# Substitution by substitution: a minibinder for a UPF0235 protein

Our target was the UPF0235 protein SAMN05428979_3401, from Alphaproteobacteria.

Target sequence: MNARSPRPFEQVAGGGLRLRVRVTPKAAHDRVDGVVTRDDGLCVLKLRVRAVPDKGAANRAVIAFVARLLGLPKRDVRLVSGAAARVKLLELDADAQELAARLCSICDRAG

Starting minibinder sequence: SREALLAAIDRFLEGGHESPILDQFDYPDGSEEAFRAQLEEMYAEAARRISPERLRRLRGSEEELVRRFLREQREDAEARAADAQ

In silico complex, binder last:
């Protein structure tokens, strides 16, 4: 039996990580809802954010929430894909091993 | 992006995977009408890139995609309601 789940993040060339998130806006609280494996096998981290479903507000809320989760300044969390989509790709500009350890902990607690 | 959309269509037509298509769209109010409008935009973009046969197959599966969308919208609404108590 494979004890490890697929992860919603990968190391990028040049350092750092890319993180896939699926966003539910209009929540009462910012929360991690867990890891979801799509029917095609790709993993995403499910998040809820308090922002209204407006693109700009949701994107800003996701960046701020992920920065807080990982202890990063907002400038080190960048939206690189999915500004108009519910699944967003974030690039995290910090040490990849430290980020991976924190993200693994977050993913394991949620799931 | 255009490449991500084509890959999502490919995963759907070749593997039956609906999630990649749903994940390409923004659901600002969760309405079925808005989703169907986004599917029409998808078909228009796909028509420039994929064969007419594959486009017909994609369009022929619209109700399947809509059912998946509506299920996910219900799940999201239930989660927001539970969070708000």
């Amino acid at each position: 039996m494979n004890a490890r789940s697929p992860r919603p993040f990968e190391q990028v060339a040049g350092g750092g990580l890319r993180l896939r998130v699926r966003v539910t806006p209009k929540a009462a609280h910012d929360r991690v809802d867990g890891v979801v494996t799509r029917d095609d096998g790709l993993c995403v981290l499910k998040l809820r954010v308090r922002a209204v479903p407006d693109k700009g507000a949701a994107n800003r809320a996701v960046i701020a929430f992920v920065a807080r989760l990982l202890g990063l300044p907002k400038r080190d969390v960048r939206l690189v894909s999915g500004a108009a989509a519910r699944v967003k790709l974030l690039e995290l500009d910090a040490d990849a091993q430290e980020l991976a350890a924190r993200l693994c902990s977050i993913c394991d607690r949620a799931g | 992006s255009r490449e991500a959309l084509l890959a999502a269509i490919d995963r759907f037509l070749e593997g039956g995977h609906e999630s990649p298509i749903l994940d390409q769209f923004d659901y600002p109010d969760g309405s079925e009408e808005a989703f169907r409008a986004q599917l029409e935009e998808m078909y228009a973009e796909a028509a420039r890139r994929i064969s007419p046969e594959r486009l017909r197959r994609l369009r022929g599966s619209e109700e399947e995609l809509v059912r998946r969308f509506l299920r996910e919208q219900r799940e999201d609404a239930e989660a927001r309601a539970a969070d708000a108590q």

Every structure here was computed, and every binding outcome was inferred from those predictions, with nothing measured.

## 1. H17S and S19Y

The first design made two substitutions in the binder, H17S in a loop and S19Y in helix 2. H17 had rested against target D39 and D40 and hydrogen-bonded to the D39 backbone. S19 had touched target R38 and bonded to D39 through its own backbone.

This variant's predicted grip on the target was tighter than before. S17 hydrogen-bonded to D39 and touched D40, while Y19 lay across R38, D39 and D40, although binder R11 lost its salt bridge to D40. Perhaps the small serine left room for the broad ring, but neither substitution could take the credit alone. This design became the template, the best so far and the basis for further changes.

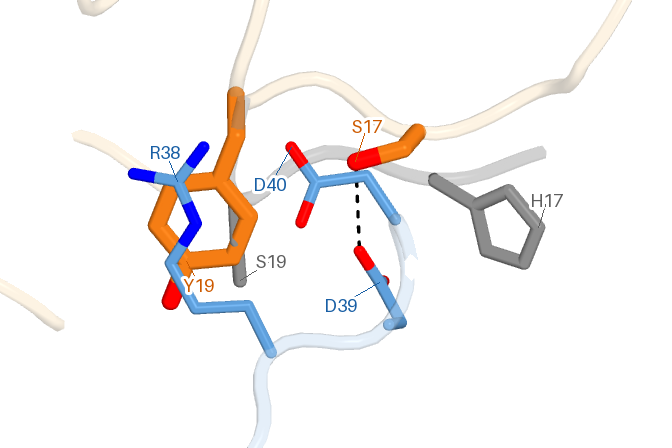
S19Y and H17S beside target R38, D39 and D40, with old side chains in gray, new ones in orange and target residues in blue. These views use one predicted model apiece and draw its polar contacts as dashes; the description keeps to bonds found in a majority of the models.

## 2. S17R and R80L

Next came S17R, with R80L in helix 4. S17 had engaged target D39 and D40, while R80 had leaned on target T24 and K26 and hydrogen-bonded to the P25 backbone.

My read on the prediction for this pair: probably a loss in affinity. The binder could not be placed on the target with confidence, so there were no new contacts to interpret. Leucine cannot supply arginine's side-chain hydrogen bonds, but either substitution might have been responsible. The template stayed.

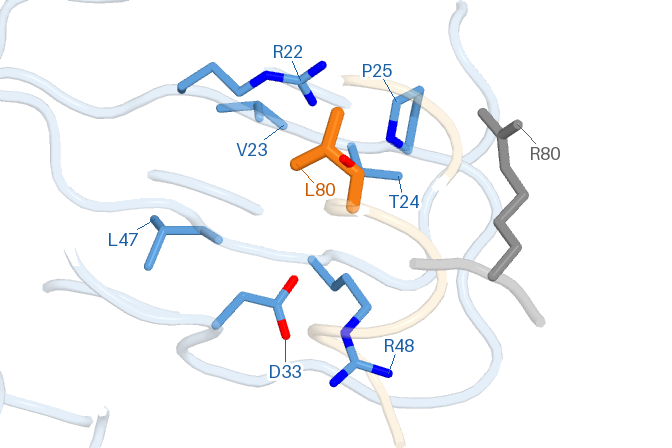
R80L, with the variant laid onto the earlier design's pose, near target R22, T24, P25 and R48.

## 3. S17Y and F25Y

This design put tyrosine at two loop positions, through S17Y and F25Y. S17 had hydrogen-bonded to target D39, whereas F25 had only grazed target A84 and A85.

Bottom line on these tyrosines: poorer predicted binding, and neither was kept. Y17 touched target D40 without bonding to D39, and Y25 found no lasting contact. Binder Y19 also slipped off D39, so I suspected that a bulky residue at 17 interfered with it.

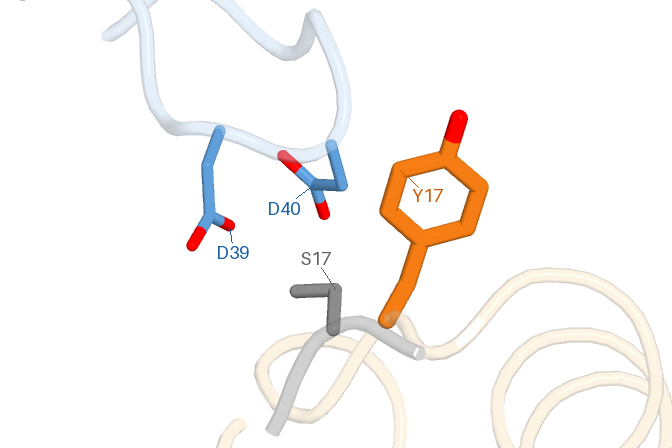
S17Y beside target D39 and D40.

## 4. D26R and E72D

Here D26R reversed a loop charge and E72D shortened an acid in helix 4. D26 had brushed target A84, and E72 had made a salt bridge and a backbone hydrogen bond with target R22.

In the prediction, the variant looked like a worse binder than the template, and it was dropped. R26 settled against A84 but brought its positive charge near target K55. D72 kept the backbone bond and lost the salt bridge. Repulsion, shorter reach or both could have explained the result.

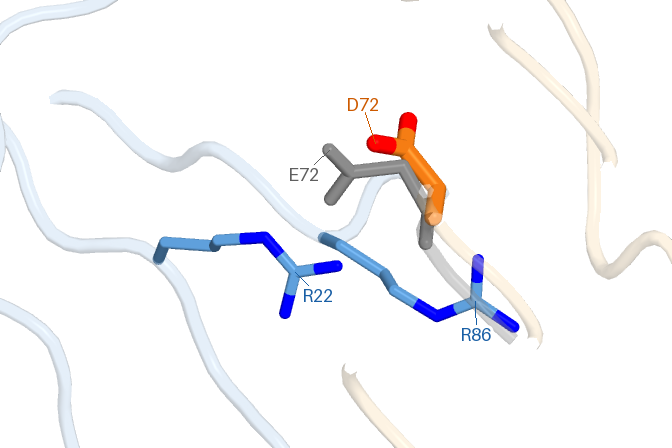
E72D beside target R22 and R86.

## 5. Y27W

Y27W enlarged an aromatic residue in the same loop. The tyrosine had nestled among target P25, A84, A85 and R86, its backbone hydrogen-bonded to that of A84.

The Y27W variant's modelled grip was tighter than before. Tryptophan preserved those contacts and also reached target V23 and T24. Its larger ring system probably covered more of this surface without disturbing the backbone pairing. Since it came alone, the substitution earned the credit, and it entered the template.

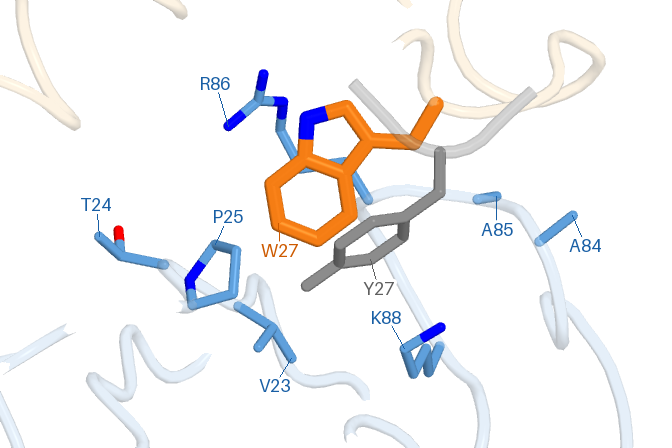
Y27W among target V23, T24, P25, A84, A85 and R86.

## 6. D29W

Two residues along, D29W replaced a loop aspartate that had made no consistent contact with the target.

My read on D29W: probably a gain in affinity, as computed. W29 lay against target P25 and P53. Proline rings make good partners for aromatic faces, so an idle position had likely gained useful nonpolar packing. Elsewhere, binder E72 gained a salt bridge to target R86, while binder D76 lost its bridge to target R22. The template now carried H17S, S19Y, Y27W and D29W.

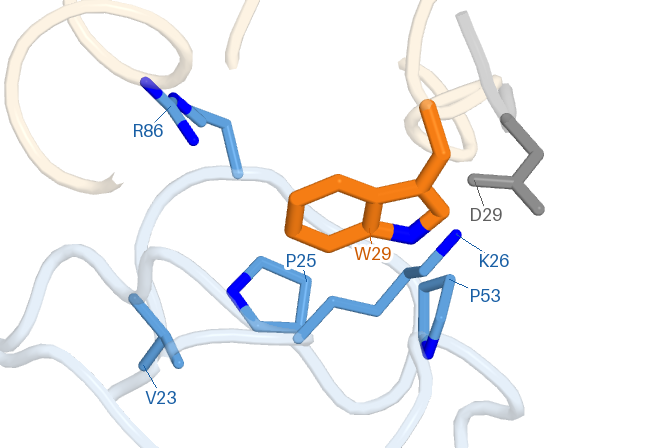
D29W near target P25, K26 and P53.

## 7. S17H, A79V and A82E

This design combined S17H with A79V and A82E, near the end of helix 4. S17 had bonded to target D39. A79 had touched target R48 and made a backbone hydrogen bond to it, while A82 had scarcely reached it.

Bottom line on the trio: much poorer predicted binding, so the template stood. H17 retained only the contact with target D40, and binder Y19 left D39. V79 met target T24 and R48, while binder R80 came off T24. E82 formed a salt bridge with R48, a reminder that an attractive new contact can sit within a poorer design.

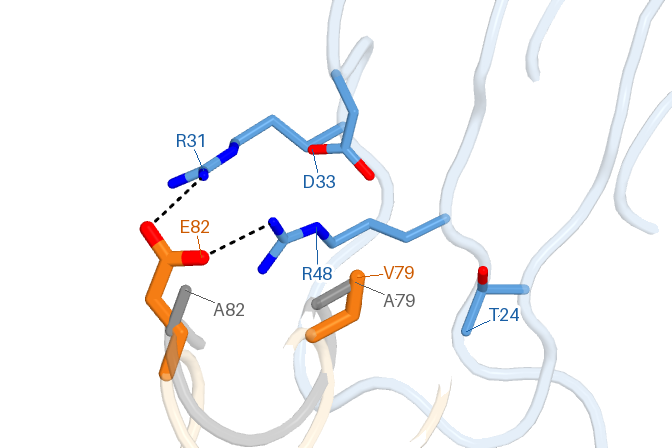
A79V and A82E near target T24, R31, D33 and R48.

## 8. S17H and A79V

Then S17H and A79V were tried without A82E. In the template, S17 had contacted target D39 and D40, and A79 had sat against target R48.

This variant looked like a worse binder than the template in the modelling, and was set aside. H17 bonded to the D39 backbone and V79 touched target T24 and R48, but binder Y19 again lost D39. The decline was milder than in design 7, suggesting that A82E had hurt in that setting despite its salt bridge.

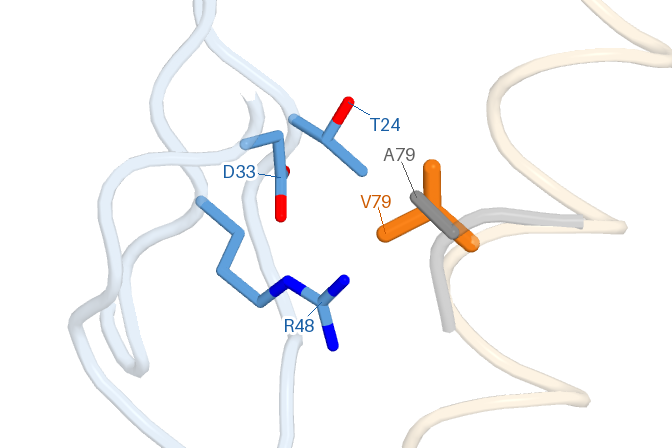
A79V beside target T24, D33 and R48.

## 9. S17H

Now S17H stood alone, replacing the serine that had hydrogen-bonded to target D39 and touched D40.

Its predicted grip was far looser than the template's, and serine stayed. H17 touched both aspartates without the hydrogen bond, and binder Y19 shifted from D39 to D40. Histidine seemed a poor neighbor for that tyrosine. Design 8 had fallen less, so A79V may have softened the damage there.

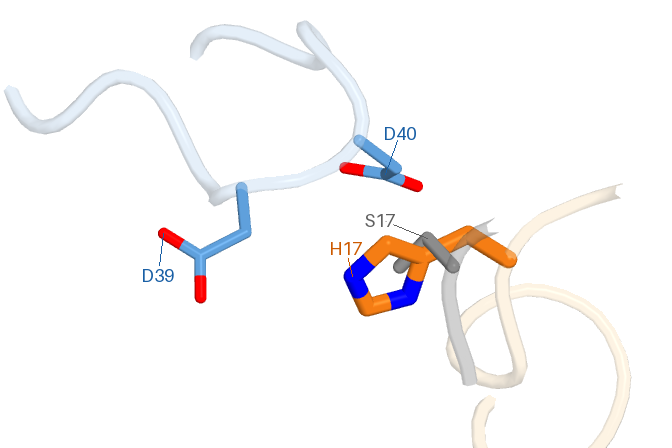
S17H beside target D39 and D40.

## 10. A79V and D83K

A79V returned, this time with D83K in the same helix. A79 had contacted target R48. D83 had formed salt bridges with target R31 and R48 and hydrogen bonds to the backbone of A28 and H29.

My read on this prediction: probably a large loss in affinity. V79 again touched target T24 and R48, but K83 merely skimmed R48. A site lined with arginines and backbone amides suits a carboxylate, which made the charge reversal my main suspect, although it was never tested alone. Neither substitution was kept.

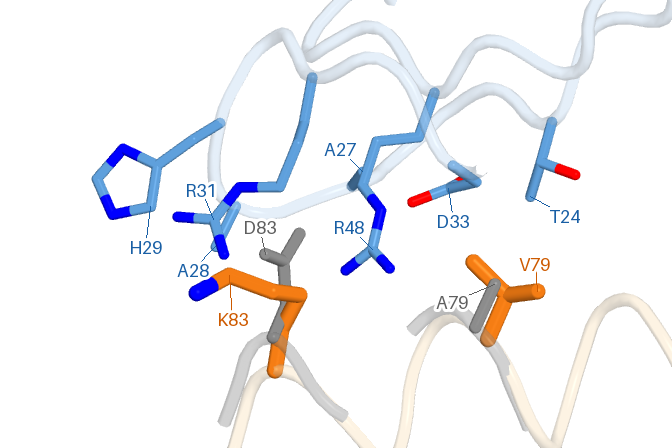
D83K and A79V near target T24, A28, H29, R31 and R48.

## 11. F25L, P28L and A82E

Two loop substitutions, F25L and P28L, came with A82E. F25 had lightly touched target A84 and A85, P28 had lacked a steady partner, and A82 had grazed target R48.

Bottom line on this set: much poorer computed binding, leaving the template unchanged. L25 remained marginal, L28 met target P25, A85 and R86 and paired with the A84 backbone, and E82 bridged to R48. However, binder A79, R80 and D83 each lost a contact. Removing proline might have reshaped the loop, or E82 might have unsettled the helix end; this design could not separate them.

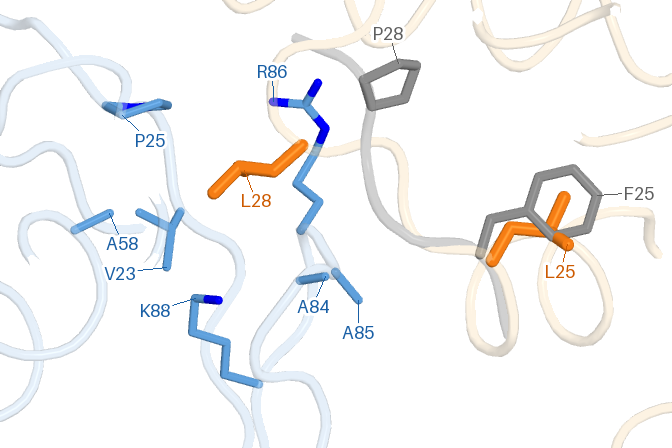
P28L and F25L, with the old binder laid onto the new pose, near target P25, A84, A85 and R86.

## 12. S17H and D76E

Here S17H was paired with D76E in helix 4. S17 had bonded to target D39, while D76 had hydrogen-bonded to target T24 and formed a salt bridge with R86.

As modelled, the variant looked like a far worse binder than the template, and was discarded. E76 held R86 but lost T24, while H17 touched target D39 and D40 without a hydrogen bond. S17H alone had already caused a large decline, so the cost of the longer acid remained uncertain.

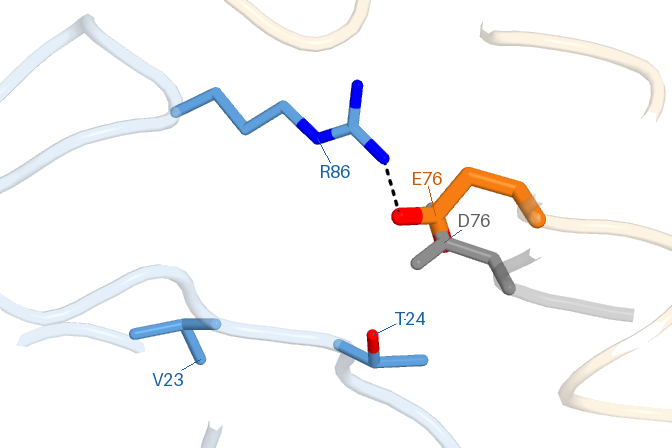
D76E beside target V23, T24 and R86.

## 13. F25I, E72D and E75N

This design joined F25I in the loop to E72D and E75N in helix 4. F25 had brushed target A84 and A85. E72 had made salt bridges with target R22 and R86, and E75 with R22.

The expected grip was far looser than before, so the template held. I25 stayed peripheral, D72 bridged only to R86, and N75 had no stable contact. Binder D76 picked up R22, but that apparently could not make up for both glutamates letting go of it.

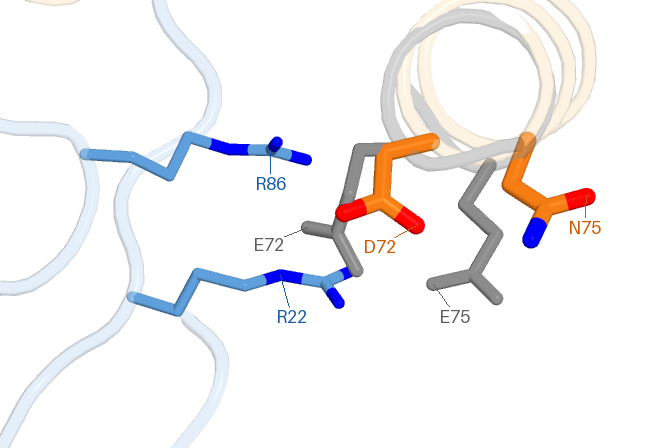
E72D and E75N beside target R22 and R86.

## 14. Y19S

Y19S restored the original serine in helix 2, removing a ring that had rested on target R38 and D39.

My read on Y19S: probably a large loss in predicted affinity. S19 still touched R38 and now hydrogen-bonded to D39, and binder S17 also leaned on D39. With serine at both positions, the binder may have had too little bulk against this target loop. The template kept its tyrosine.

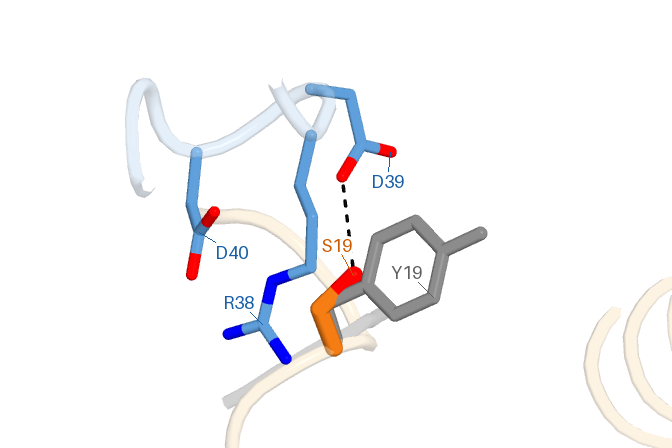
Y19S beside target R38, D39 and D40.

## 15. E18V

Next door in helix 2, E18V removed a negative charge that had sat close to another, target D39.

Bottom line on E18V: predicted binding essentially unaffected. V18 made no persistent contact, and binder S17 gained some packing against D39. The repulsion may have been weak, as it can be when water screens the charges. The substitution was not carried forward.

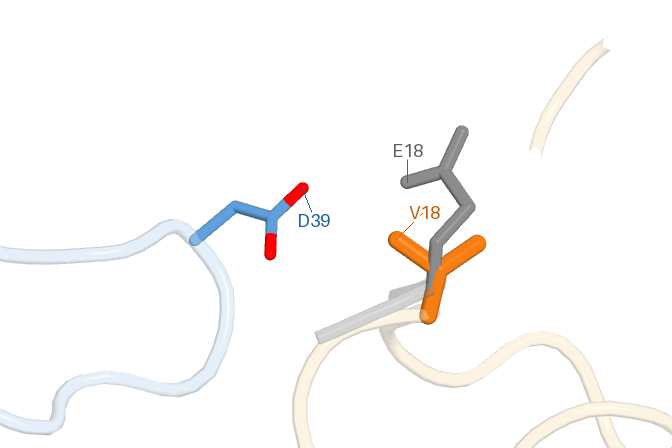
E18V near target D39.

## 16. E75N

E75N was then tried by itself, replacing the helix 4 glutamate that had formed a salt bridge with target R22.

The E75N variant looked like a worse binder than the template in the prediction. The shorter, neutral asparagine hardly reached R22, supporting the idea that the charge pair mattered. Design 13 had fallen further, so its other substitutions had probably added to the harm. E75 stayed.

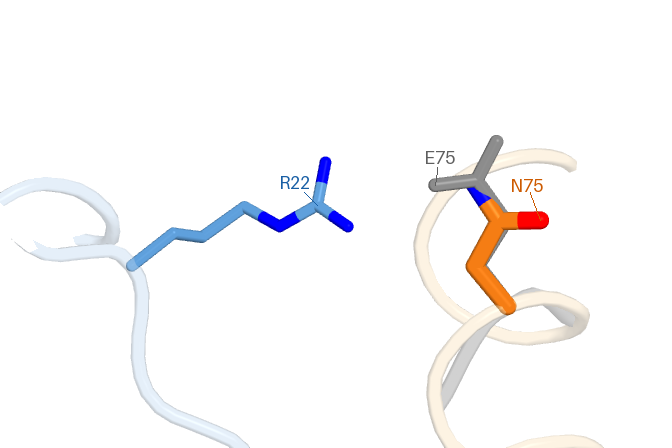
E75N beside target R22.

## 17. S17N

S17N put an amide in place of the loop serine that had hydrogen-bonded to target D39 and touched D40.

This variant's computed grip was far looser than before, and it was dropped. N17 kept only D40, and binder Y19 again came away from D39. Polarity alone seemed insufficient: next to Y19, serine's small size and hydroxyl placement probably both counted.

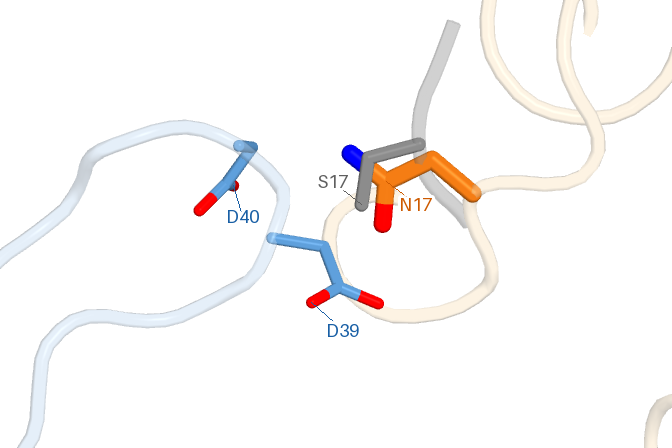
S17N beside target D39 and D40.

## 18. S17H, Y19S and F25L

This design combined S17H, Y19S and F25L. S17 had contacted target D39 and D40, Y19 had covered R38 and D39, and F25 had skimmed target A84 and A85.

My read on the computed result: probably a gain in affinity, even though S17H and Y19S had each fared far worse alone. H17 bonded to the D39 backbone and touched D40. S19 touched R38 and bonded to D39 through both backbone and side chain, and binder E18 added a backbone bond to D39.

I inferred that positions 17 and 19 worked as a pair, with room for one large and one small residue. L25 still made only glancing contact, and its contribution was not isolated. All three substitutions entered the template.

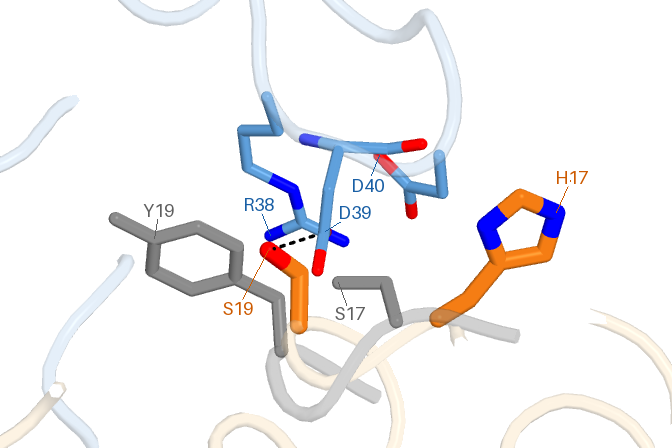
Y19S and S17H beside target R38, D39 and D40.

## 19. L22Y and R68G

Here L22Y in helix 2 came with R68G in helix 4. L22 had made no regular contact with the target, while R68 had formed a salt bridge with target D39.

Bottom line on this pair: much poorer predicted binding, and neither was kept. Neither Y22 nor G68 engaged the target steadily. Losing the salt bridge was a plausible cause, though glycine can also destabilize a helix, and tyrosine might have disturbed the binder's own packing.

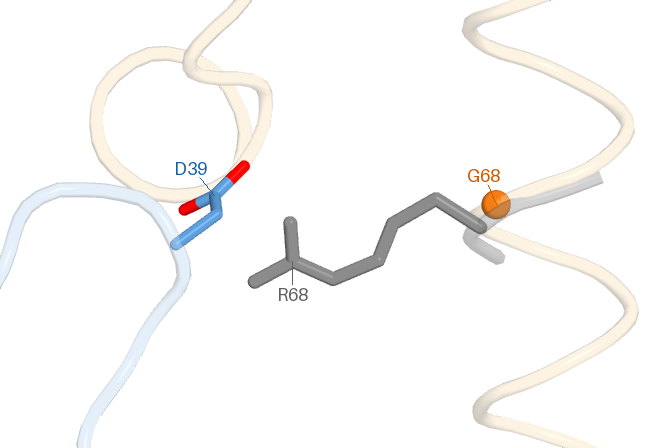
R68G near target D39.

## The final design and what the predictions favored

The best overall was design 18, predicted to bind far better than the starting minibinder. With positions 17 and 19 back to their original residues, it differed from the start only by F25L, Y27W and D29W, and its interface was modelled with confidence.

Final sequence: SREALLAAIDRFLEGGHESPILDQLDWPWGSEEAFRAQLEEMYAEAARRISPERLRRLRGSEEELVRRFLREQREDAEARAADAQ

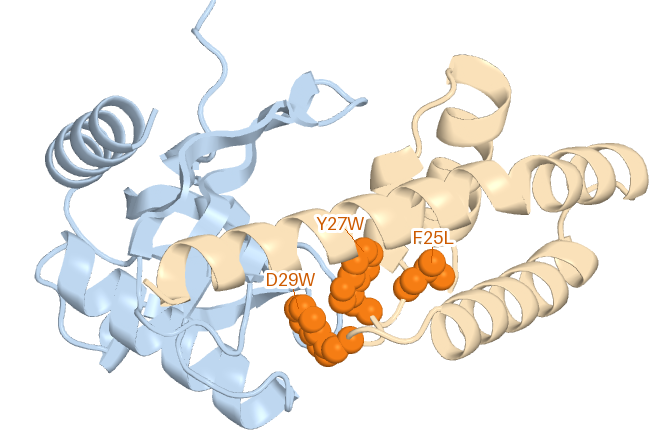
The whole final complex, with the target in pale blue, the binder in pale orange and side chains that differ from the start as orange spheres.

So what did this target want? The predictions favored large aromatic residues in the binder's loop. In the final design, W27 lay against target A85 and R86 and paired with the A84 backbone, while W29 covered target P25 and P53.

Along helix 4, they favored acids facing the target's arginines: binder E72 with R22 and R86, E75 with R22, D76 with R86, and D83 with R31 and R48. Binder R68 supplied a positive partner for target D39, and binder R80 lay along target T24 to K26. Every design that altered one of these fared worse, although only E75 was tested alone.

At the target's R38 to D40 stretch, they favored a matched pair at binder positions 17 and 19, either histidine with serine or serine with tyrosine, while position 18 tolerated valine. The things to avoid, by these predictions, were two bulky residues or two serines in that pair, asparagine at 17 beside Y19, shortening, neutralizing or reversing the helix 4 acids, and probably an extra glutamate at binder position 82.